The target is the HPr-rel-A system PqqD family peptide chaperone from unclassified Sphingobium, and the binder is a small designed protein.

Target sequence: MTVPTRYRAAPATDLIVRALDDITLIYHRPSSQTHMVASPVPEILDALRTTPLTAPLPEREGPGVGSERSEPPAHATQTPAQILTTLSTHFDLGDPATARPVIAAHLEEMVALGLIHRA

Starting binder sequence: PRKYNLDLTRRQRERFVEFLAPVMEDMIRRRYAGDSREARRQLREFRREFRRNKRDWVDNFYDRLDDFFEAYGMRLVGAARGYNGSSRLRPR

A model of the two together, with the target as the first chain:
């Protein structure tokens, strides 16, 4: 009750993502729905999936797939403050006091679409 | 019923149609889970049809793509709002 809301990305195996310039398509396998989204939704999803941990090293020679995309615990949950900090590192969100409620609203919309979950 | 109101450029329609291939392949693999021989056959048929019809689907995007989505149980949900009136965040 006094614990801040935490969010986690849907498992990577649940989504197929493709950017189309300023719009991104996200196919959500469990619902068979395809969403067309704009910023900041793709960036929020990336922040939740890419925890501060190192991005996968490229050139491991065609990752044969079936590799360990199973590190859900590594980016299991984050608070809106953590997400905002990550986004602000890479993007100009303007005044933080204004950005916070906007980002929080997007998080709840993403929950409604199944792209992220409350923990 | 029109579930979305899009004004996509031709380039965006091409990329959208390219996006469909992995989505449809995933749905085929799930539909025929447990029967890898049939899944493989259906994947080959889909890939052939996709390559032969891709241009037509781009040219007749809304007519073909929407029916295609419905035929496979895939739904396209309308566009989300941008951030502060912009569809892209500005990098630092």
């Amino acid at each position: 009750m006094t614990v801040p809301t935490r969010y986690r990305a849907a498992p990577a195996t649940d989504l197929i993502v493709r950017a189309l310039d300023d719009i991104t398509l996200i196919y959500h396998r469990p619902s068979s729905q395809t969403h067309m989204v704009a910023s900041p939704v793709p960036e929020i999803l990336d922040a939740l999936r890419t925890t501060p941990l190192t991005a996968p090293l490229p050139e491991r020679e065609g990752p044969g797939v079936g590799s360990e995309r199973s590190e859900p615990p590594a980016h299991a949950t984050q608070t809106p403050a953590q997400i905002l900090t990550t986004l602000s590192t890479h993007f100009d969100l303007g005044d933080p006091a204004t950005a916070r409620p906007v980002i929080a609203a997007h998080l709840e919309e993403m929950v409604a679409l199944g792209l992220i979950h409350r923990a | 019923p029109r579930k979305y109101n899009l004004d996509l450029t031709r380039r965006q329609r091409e990329r959208f149609v390219e996006f469909l291939a992995p989505v449809m392949e995933d749905m085929i693999r799930r539909r025929y889970a447990g029967d890898s021989r049939e899944a493989r056959r259906q994947l080959r048929e889909f890939r052939r049809e996709f390559r032969r019809n891709k241009r037509d689907w781009v040219d007749n995007f809304y007519d073909r793509l929407d029916d295609f989505f419905e035929a496979y149980g895939m739904r396209l949900v309308g566009a989300a709002r941008g951030y502060n009136g912009s569809s892209r965040l500005r990098p630092r």

Every structure and every effect on binding described here is computed from models, and none has been tested by experiment.

The first mutant carries three mutations in the binder, Leu6Ile, Phe16Met and Asp26Tyr, and its predicted binding is far weaker than that of the starting design. In that design Leu6, in a loop, rests against target Met36; Phe16, on the first helix, covers target Leu20 and Leu25; and Asp26, further along that helix, forms a salt bridge with target Arg29. With all three changed, the model no longer places the binder reliably, so the new contacts cannot be read. One likely contributor is Asp26Tyr, since tyrosine lacks the negative charge that pairs with Arg29, but the mutations are not separated. The starting design remains the best design so far.

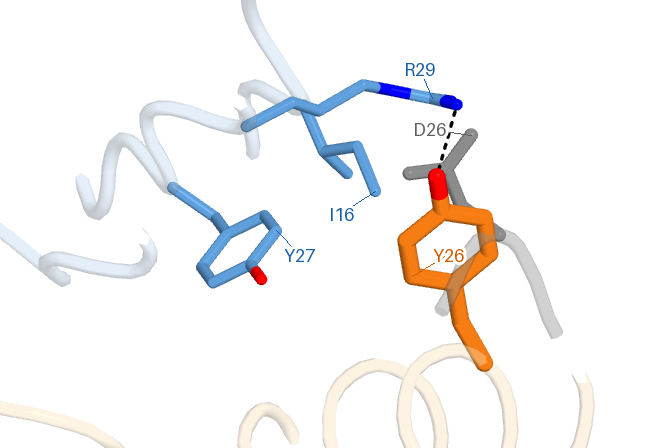
Close-up of Asp26Tyr, with the old side chain in gray, the new one in orange, and target residues Ile16, Tyr27 and Arg29 in blue. Dashes in these pictures mark polar contacts in a single prediction; the description keeps to bonds found in a majority of the models.

The next mutant, again built on the starting design, combines Leu6Ala, Val77Ile and Arg90His, and its predicted binding is about the same. Ala6 loses the contact with target Met36. Ile77, in a loop, still touches target His35, adds Gln33 and keeps its backbone pairing with Thr34, though not with Met36. His90 sits only loosely near target His90, Phe91 and Asp92, where Arg90 had paired with Asp92 through the backbone. Isoleucine resembles valine in being nonpolar and branched, which may be why position 77 accepts it. The best design so far is unchanged.

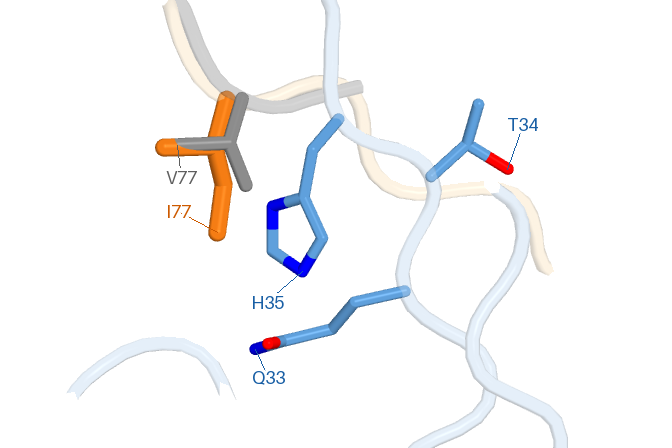
Close-up of Val77Ile, with target residues Gln33, Thr34 and His35.

Arg30Ile, Arg75Tyr and Ser87Glu come together in the third mutant, and the combination is expected to hurt binding. Arg30, on the first helix, had hydrogen-bonded to the backbone of target Arg29; Ile30 makes no lasting contact. Tyr75 keeps what Arg75 had, contact with target Gln33 and backbone pairing with Thr34. Ser87 had hydrogen bonds with target Asp22 and Ser39, whereas Glu87 merely comes near Ser39. A negative side chain is probably a poor neighbor for the negative Asp22. New salt bridges from binder Arg11 to Asp21 and from Arg88 to Asp22 do not rescue the prediction. The starting design is still the one to build on.

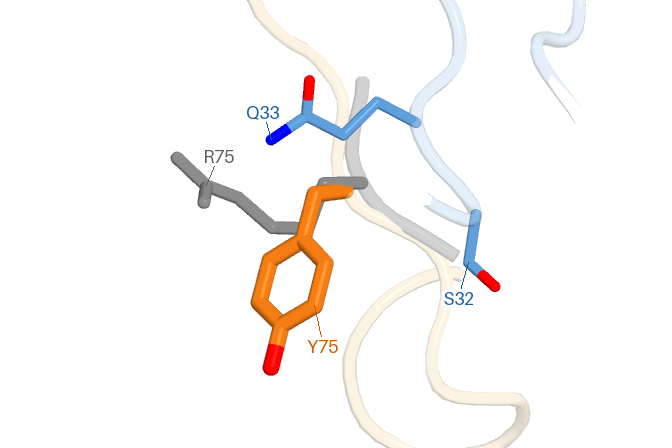
Close-up of Arg75Tyr, with target residues Ser32 and Gln33.

A single mutation, Arg30Glu, defines the next mutant, and its predicted binding is weaker. This looks surprising. Arg30 places a positive charge near the positive target Arg29, while Glu30 forms a salt bridge with it. The cost is the hydrogen bond from the arginine side chain to the backbone of Arg29. The contacts do not really explain the result, but they teach a useful caution: a new salt bridge does not guarantee a better prediction. The mutation is not carried forward.

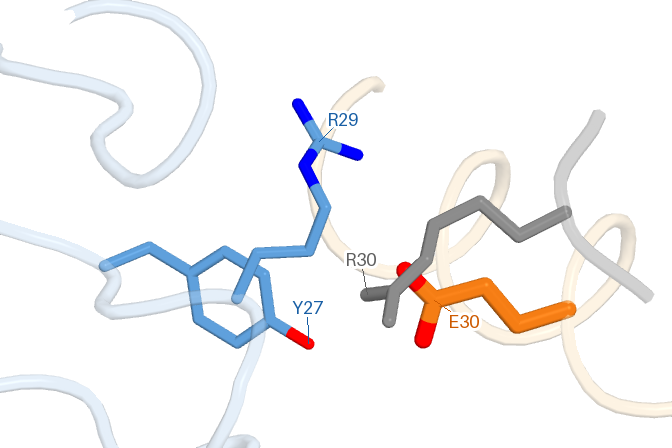
Close-up of Arg30Glu, with target residues Tyr27 and Arg29.

With Leu8Phe, a change in the loop before the first helix, predicted binding is stronger. Leu8 lies loosely beside target Ile23; Phe8 lies just as loosely beside target Leu20 and Met36. Binder Pro22 gains contact with target Ile16, while Leu6 loses Met36 and Val77 loses its backbone pairing with Thr34. The larger aromatic ring may offer more nonpolar surface to Leu20 and Met36, though such light contacts make this tentative. Leu8Phe is kept, giving a new best design so far.

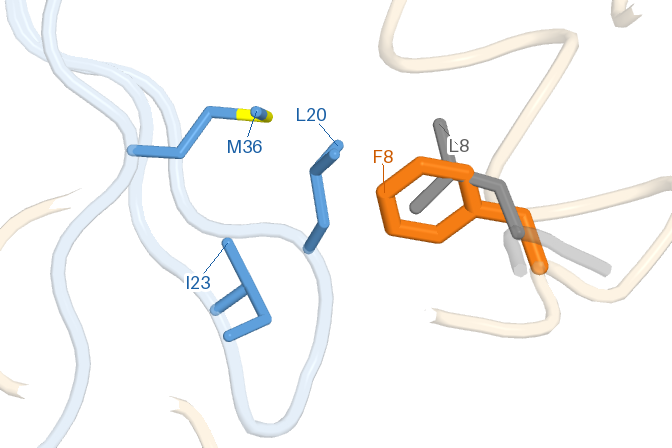
Close-up of Leu8Phe, with target residues Leu20, Ile23 and Met36.

Leu76Lys is added to that design, and it is also expected to help. Position 76 lies on the binder's short strand, where Leu76 touches target Met36. Lys76 has no steady partner, so its own contacts do not account for the gain. Elsewhere, Phe19 reaches target Val17, Met27 reaches Ser32 and Tyr72 reaches Thr34, although Arg75 loses its backbone pairing with Thr34. These shifts may contribute, but the cause stays open. The best design so far now contains Leu8Phe and Leu76Lys.

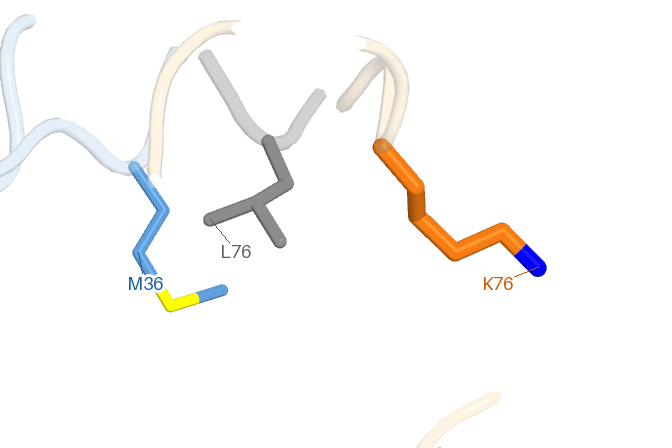
Close-up of Leu76Lys, with target residue Met36.

Next comes Ser86Arg, in the loop near the binder's end, and predicted binding hardly changes. Ser86 is only loosely near target Ser39, and Arg86 finds no lasting contact. The likely reading is that this side chain has little to lose here and, by itself, little to gain. The mutation is not carried forward.

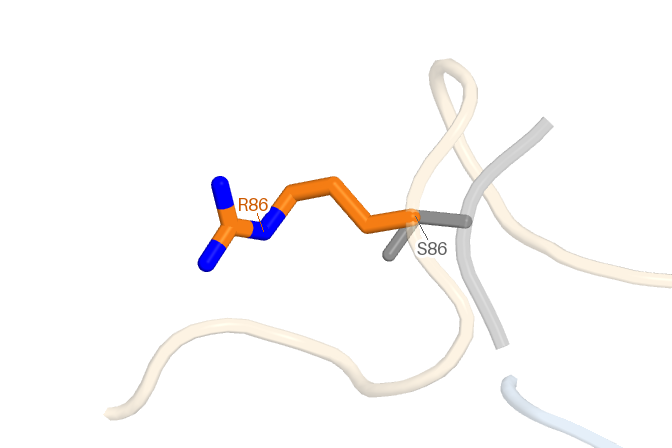
Close-up of Ser86Arg, with no target residue close enough to be drawn.

The mutant with Glu18Ile has weaker predicted binding. Position 18 is on the first helix, and both the old and new side chains lie loosely near target Arg18. Glutamate's negative charge suits that arginine, whereas isoleucine has no charge to offer, a plausible reason for the loss. Contacts from Phe19 to target Val17 and from Met27 to Ser32 also disappear. Glu18 stays in the best design so far.

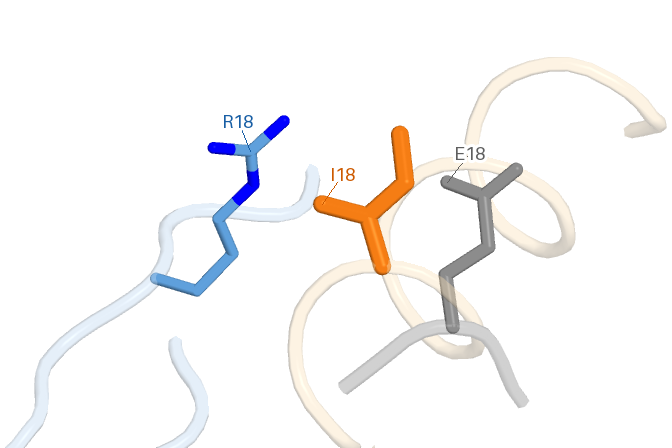
Close-up of Glu18Ile, with target residue Arg18.

Pro91Arg, in the binder's final loop, leaves predicted binding about the same. Pro91 sits loosely near target His90, Phe91 and Asp92, while Arg91 settles against Phe91. Binder Arg11 also gains a salt bridge with target Asp21. These extra contacts evidently add little to the prediction, and the mutation is set aside.

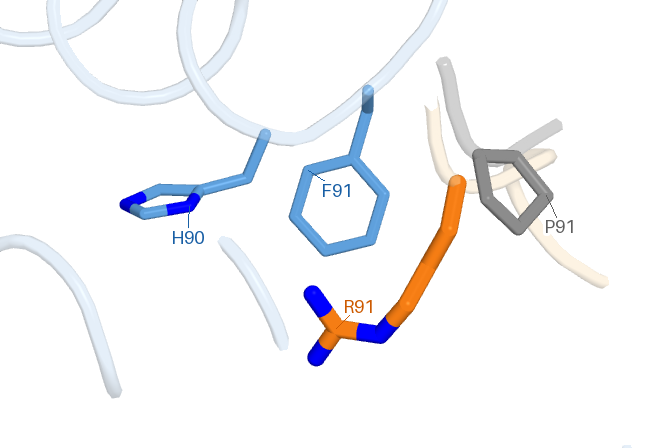
Close-up of Pro91Arg, with target residues His90 and Phe91.

In the Arg15Phe mutant, predicted binding is far weaker. Arg15, on the first helix, hydrogen-bonds to the backbone of target Ala19 and lies along Leu20, despite the like charge of nearby Arg18. Phe15 touches Arg18, Leu20 and Leu25, but the whole binder shifts. Binder Glu14 and Glu18 gain salt bridges with Arg18, while Gln12 and Phe16 lose contact with Leu20. Phenylalanine cannot replace the arginine side chain's hydrogen bond, which may matter more than the added nonpolar contact. Arg15 is retained.

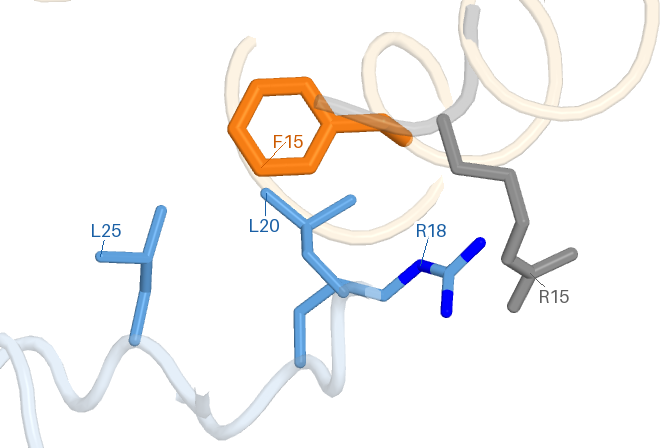
Close-up of Arg15Phe, with the old binder laid onto the new pose and target residues Arg18, Leu20 and Leu25.

Phe19Gln is likewise expected to hurt binding badly. Phe19, in the first helix, touches target Ile16, Val17, Arg18, Leu25 and Tyr27. With Gln19 the model gives no dependable placement, so there are no new contacts to compare. A polar side chain is probably a poor substitute for an aromatic ring in this largely nonpolar setting. The best design so far keeps Phe19.

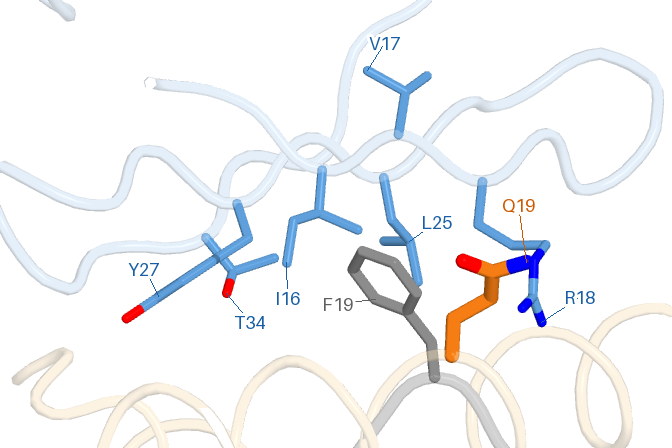
Close-up of Phe19Gln, with the variant laid onto the earlier design's pose and target residues Ile16, Val17, Arg18, Leu25, Tyr27 and Thr34.

Another triple mutant joins Arg30Glu, Ala79Gly and Gly82Arg, and its predicted binding is far weaker. Arg30 now hydrogen-bonds to target Ser32 as well as to the backbone of Arg29; Glu30 holds neither. Ala79, in a loop, had loose neighbors including target Met36 and Leu113, which Gly79 does not keep. Gly82 loses its backbone hydrogen bond to target His106 when it becomes arginine. Arg30Glu alone was unfavorable in the starting design, so it may contribute, but the shares cannot be divided. None of the three is kept.

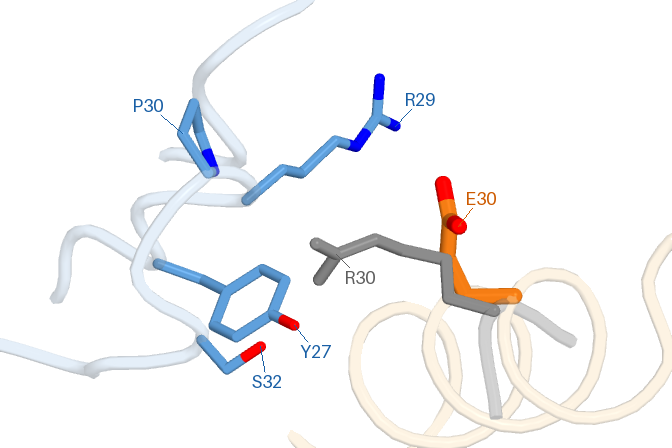
Close-up of Arg30Glu, with target residues Tyr27, Arg29, Pro30 and Ser32.

Phe8Asn, Asp26Asn and Leu89Phe form the next combination, and predicted binding is again far weaker. Phe8 rests on target Leu20. Asp26 bonds with Tyr27 and forms a salt bridge with Arg29. Leu89, in the final loop, sits among target Ser39, Pro40, Glu43, Phe91 and Leu93. The mutant has no trustworthy placement, so its contacts are unknown. Asparagine's lack of charge at position 26 is one plausible problem, but no single mutation can be blamed. The best design so far stands.

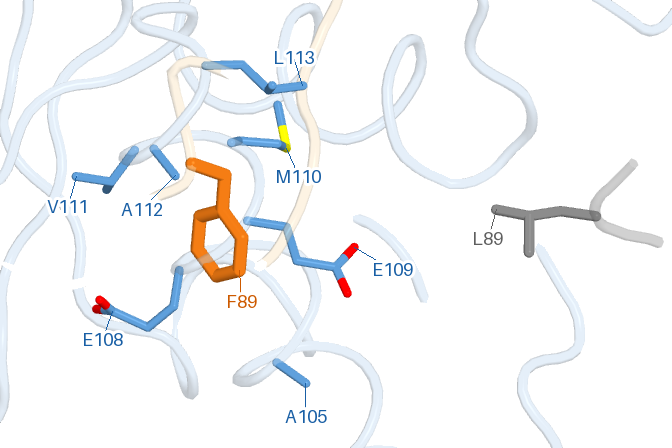
Close-up of Leu89Phe, with the variant laid onto the earlier design's pose and target residues Ala105, Glu108, Glu109, Met110, Val111, Ala112 and Leu113.

Arg88Ala removes a charged side chain from the final loop, yet predicted binding is about the same. Arg88 lies against target Asp22; Ala88 only comes near Ser39. Tyr83 also loses Pro40, and Ser87 loses Asp22 and its backbone pairing with Ser39. The contact between opposite charges at Arg88 therefore seems dispensable, at least in this design. The mutation is not adopted.

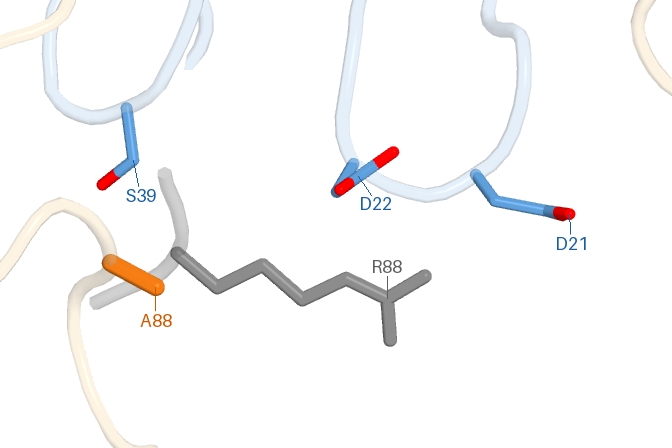
Close-up of Arg88Ala, with target residues Asp21, Asp22 and Ser39.

The next mutant brings together Gly73Asn, Ser86Arg and Pro91Arg, and its predicted binding is stronger. Gly73 lies loosely near target Ser32, Gln33 and Thr34. Asn73 hydrogen-bonds through its side chain to the backbone of Ser32, touches Gln33 and pairs with Thr34 through the backbone. Arg86 remains loosely placed near Ser39, and Arg91 lies against Phe91. Since Ser86Arg and Pro91Arg each changed little alone in this same design, Gly73Asn is the likeliest source of the gain, perhaps through its polar side chain, though a joint effect is possible. All three mutations are carried forward in a new best design so far.

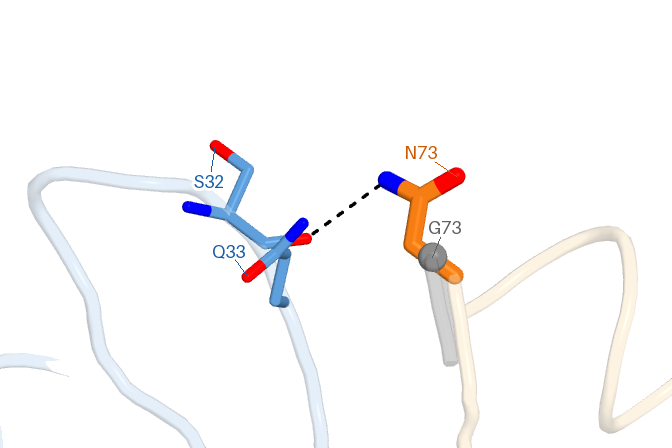
Close-up of Gly73Asn, with target residues Ser32 and Gln33.

Met74His, Arg75Asn and Val77Met alter the binder's strand and the loop after it, and together they are expected to hurt binding severely. Met74 had covered target Thr34 and Met36, Arg75 had paired with both through the backbone, and Val77 had paired with Met36 while touching Glu109 and Leu113. His74 and Asn75 hold no steady contact, and Met77 only skims Met36. Losing the backbone pairing probably matters, but the mutations are not separated. The best design so far remains the one with Asn73.

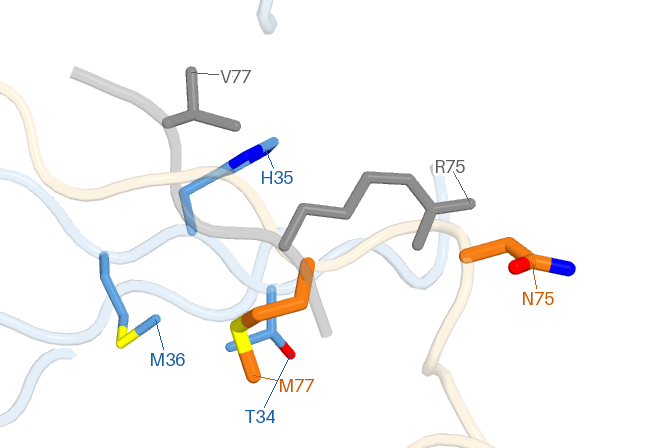
Close-up of Val77Met and Arg75Asn, with the old binder laid onto the new pose and target residues Thr34, His35 and Met36.

The overall best design is therefore the starting binder with Leu8Phe, Gly73Asn, Leu76Lys, Ser86Arg and Pro91Arg, and its predicted binding is far stronger than that of the start.

Final binder sequence: PRKYNLDFTRRQRERFVEFLAPVMEDMIRRRYAGDSREARRQLREFRREFRRNKRDWVDNFYDRLDDFFEAYNMRKVGAARGYNGRSRLRRR

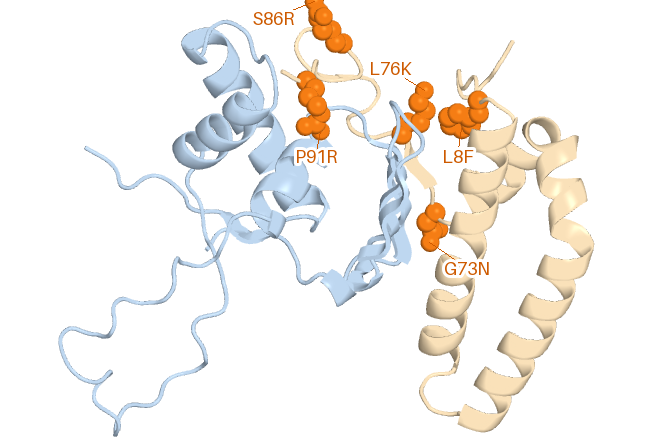
The whole final complex, with the target in pale blue, the binder in pale orange, and the side chains that differ from the start as orange spheres.

What this target wants, as far as the predictions favor anything, is first a binder helix with an aromatic residue at position 19, set against target Ile16, Leu25 and Tyr27; glutamine there is to be avoided. Beside it, the predictions favor arginine over phenylalanine at 15, glutamate over isoleucine at 18, near target Arg18, and arginine over glutamate at 30. Asp26 suits target Arg29, and both mutants lacking it do badly, though always alongside other changes. Phenylalanine at 8 is favored over leucine.

Along target Ser32 to Met36, the binder's strand should keep its backbone pairing. Asparagine at 73 probably helps, and lysine at 76 is favored over leucine for reasons the contacts leave unclear. Changing 74, 75 and 77 together is best avoided, although isoleucine at 77 appears in a combination that does no harm. In the final loop, Leu89 fills a mostly nonpolar pocket and is sensibly kept, while positions 86, 88 and 91 each tolerate the single change tried. The broader lesson is to protect the contacts of the first helix and the strand pairing, and not to assume that an added charge or contact will improve the prediction.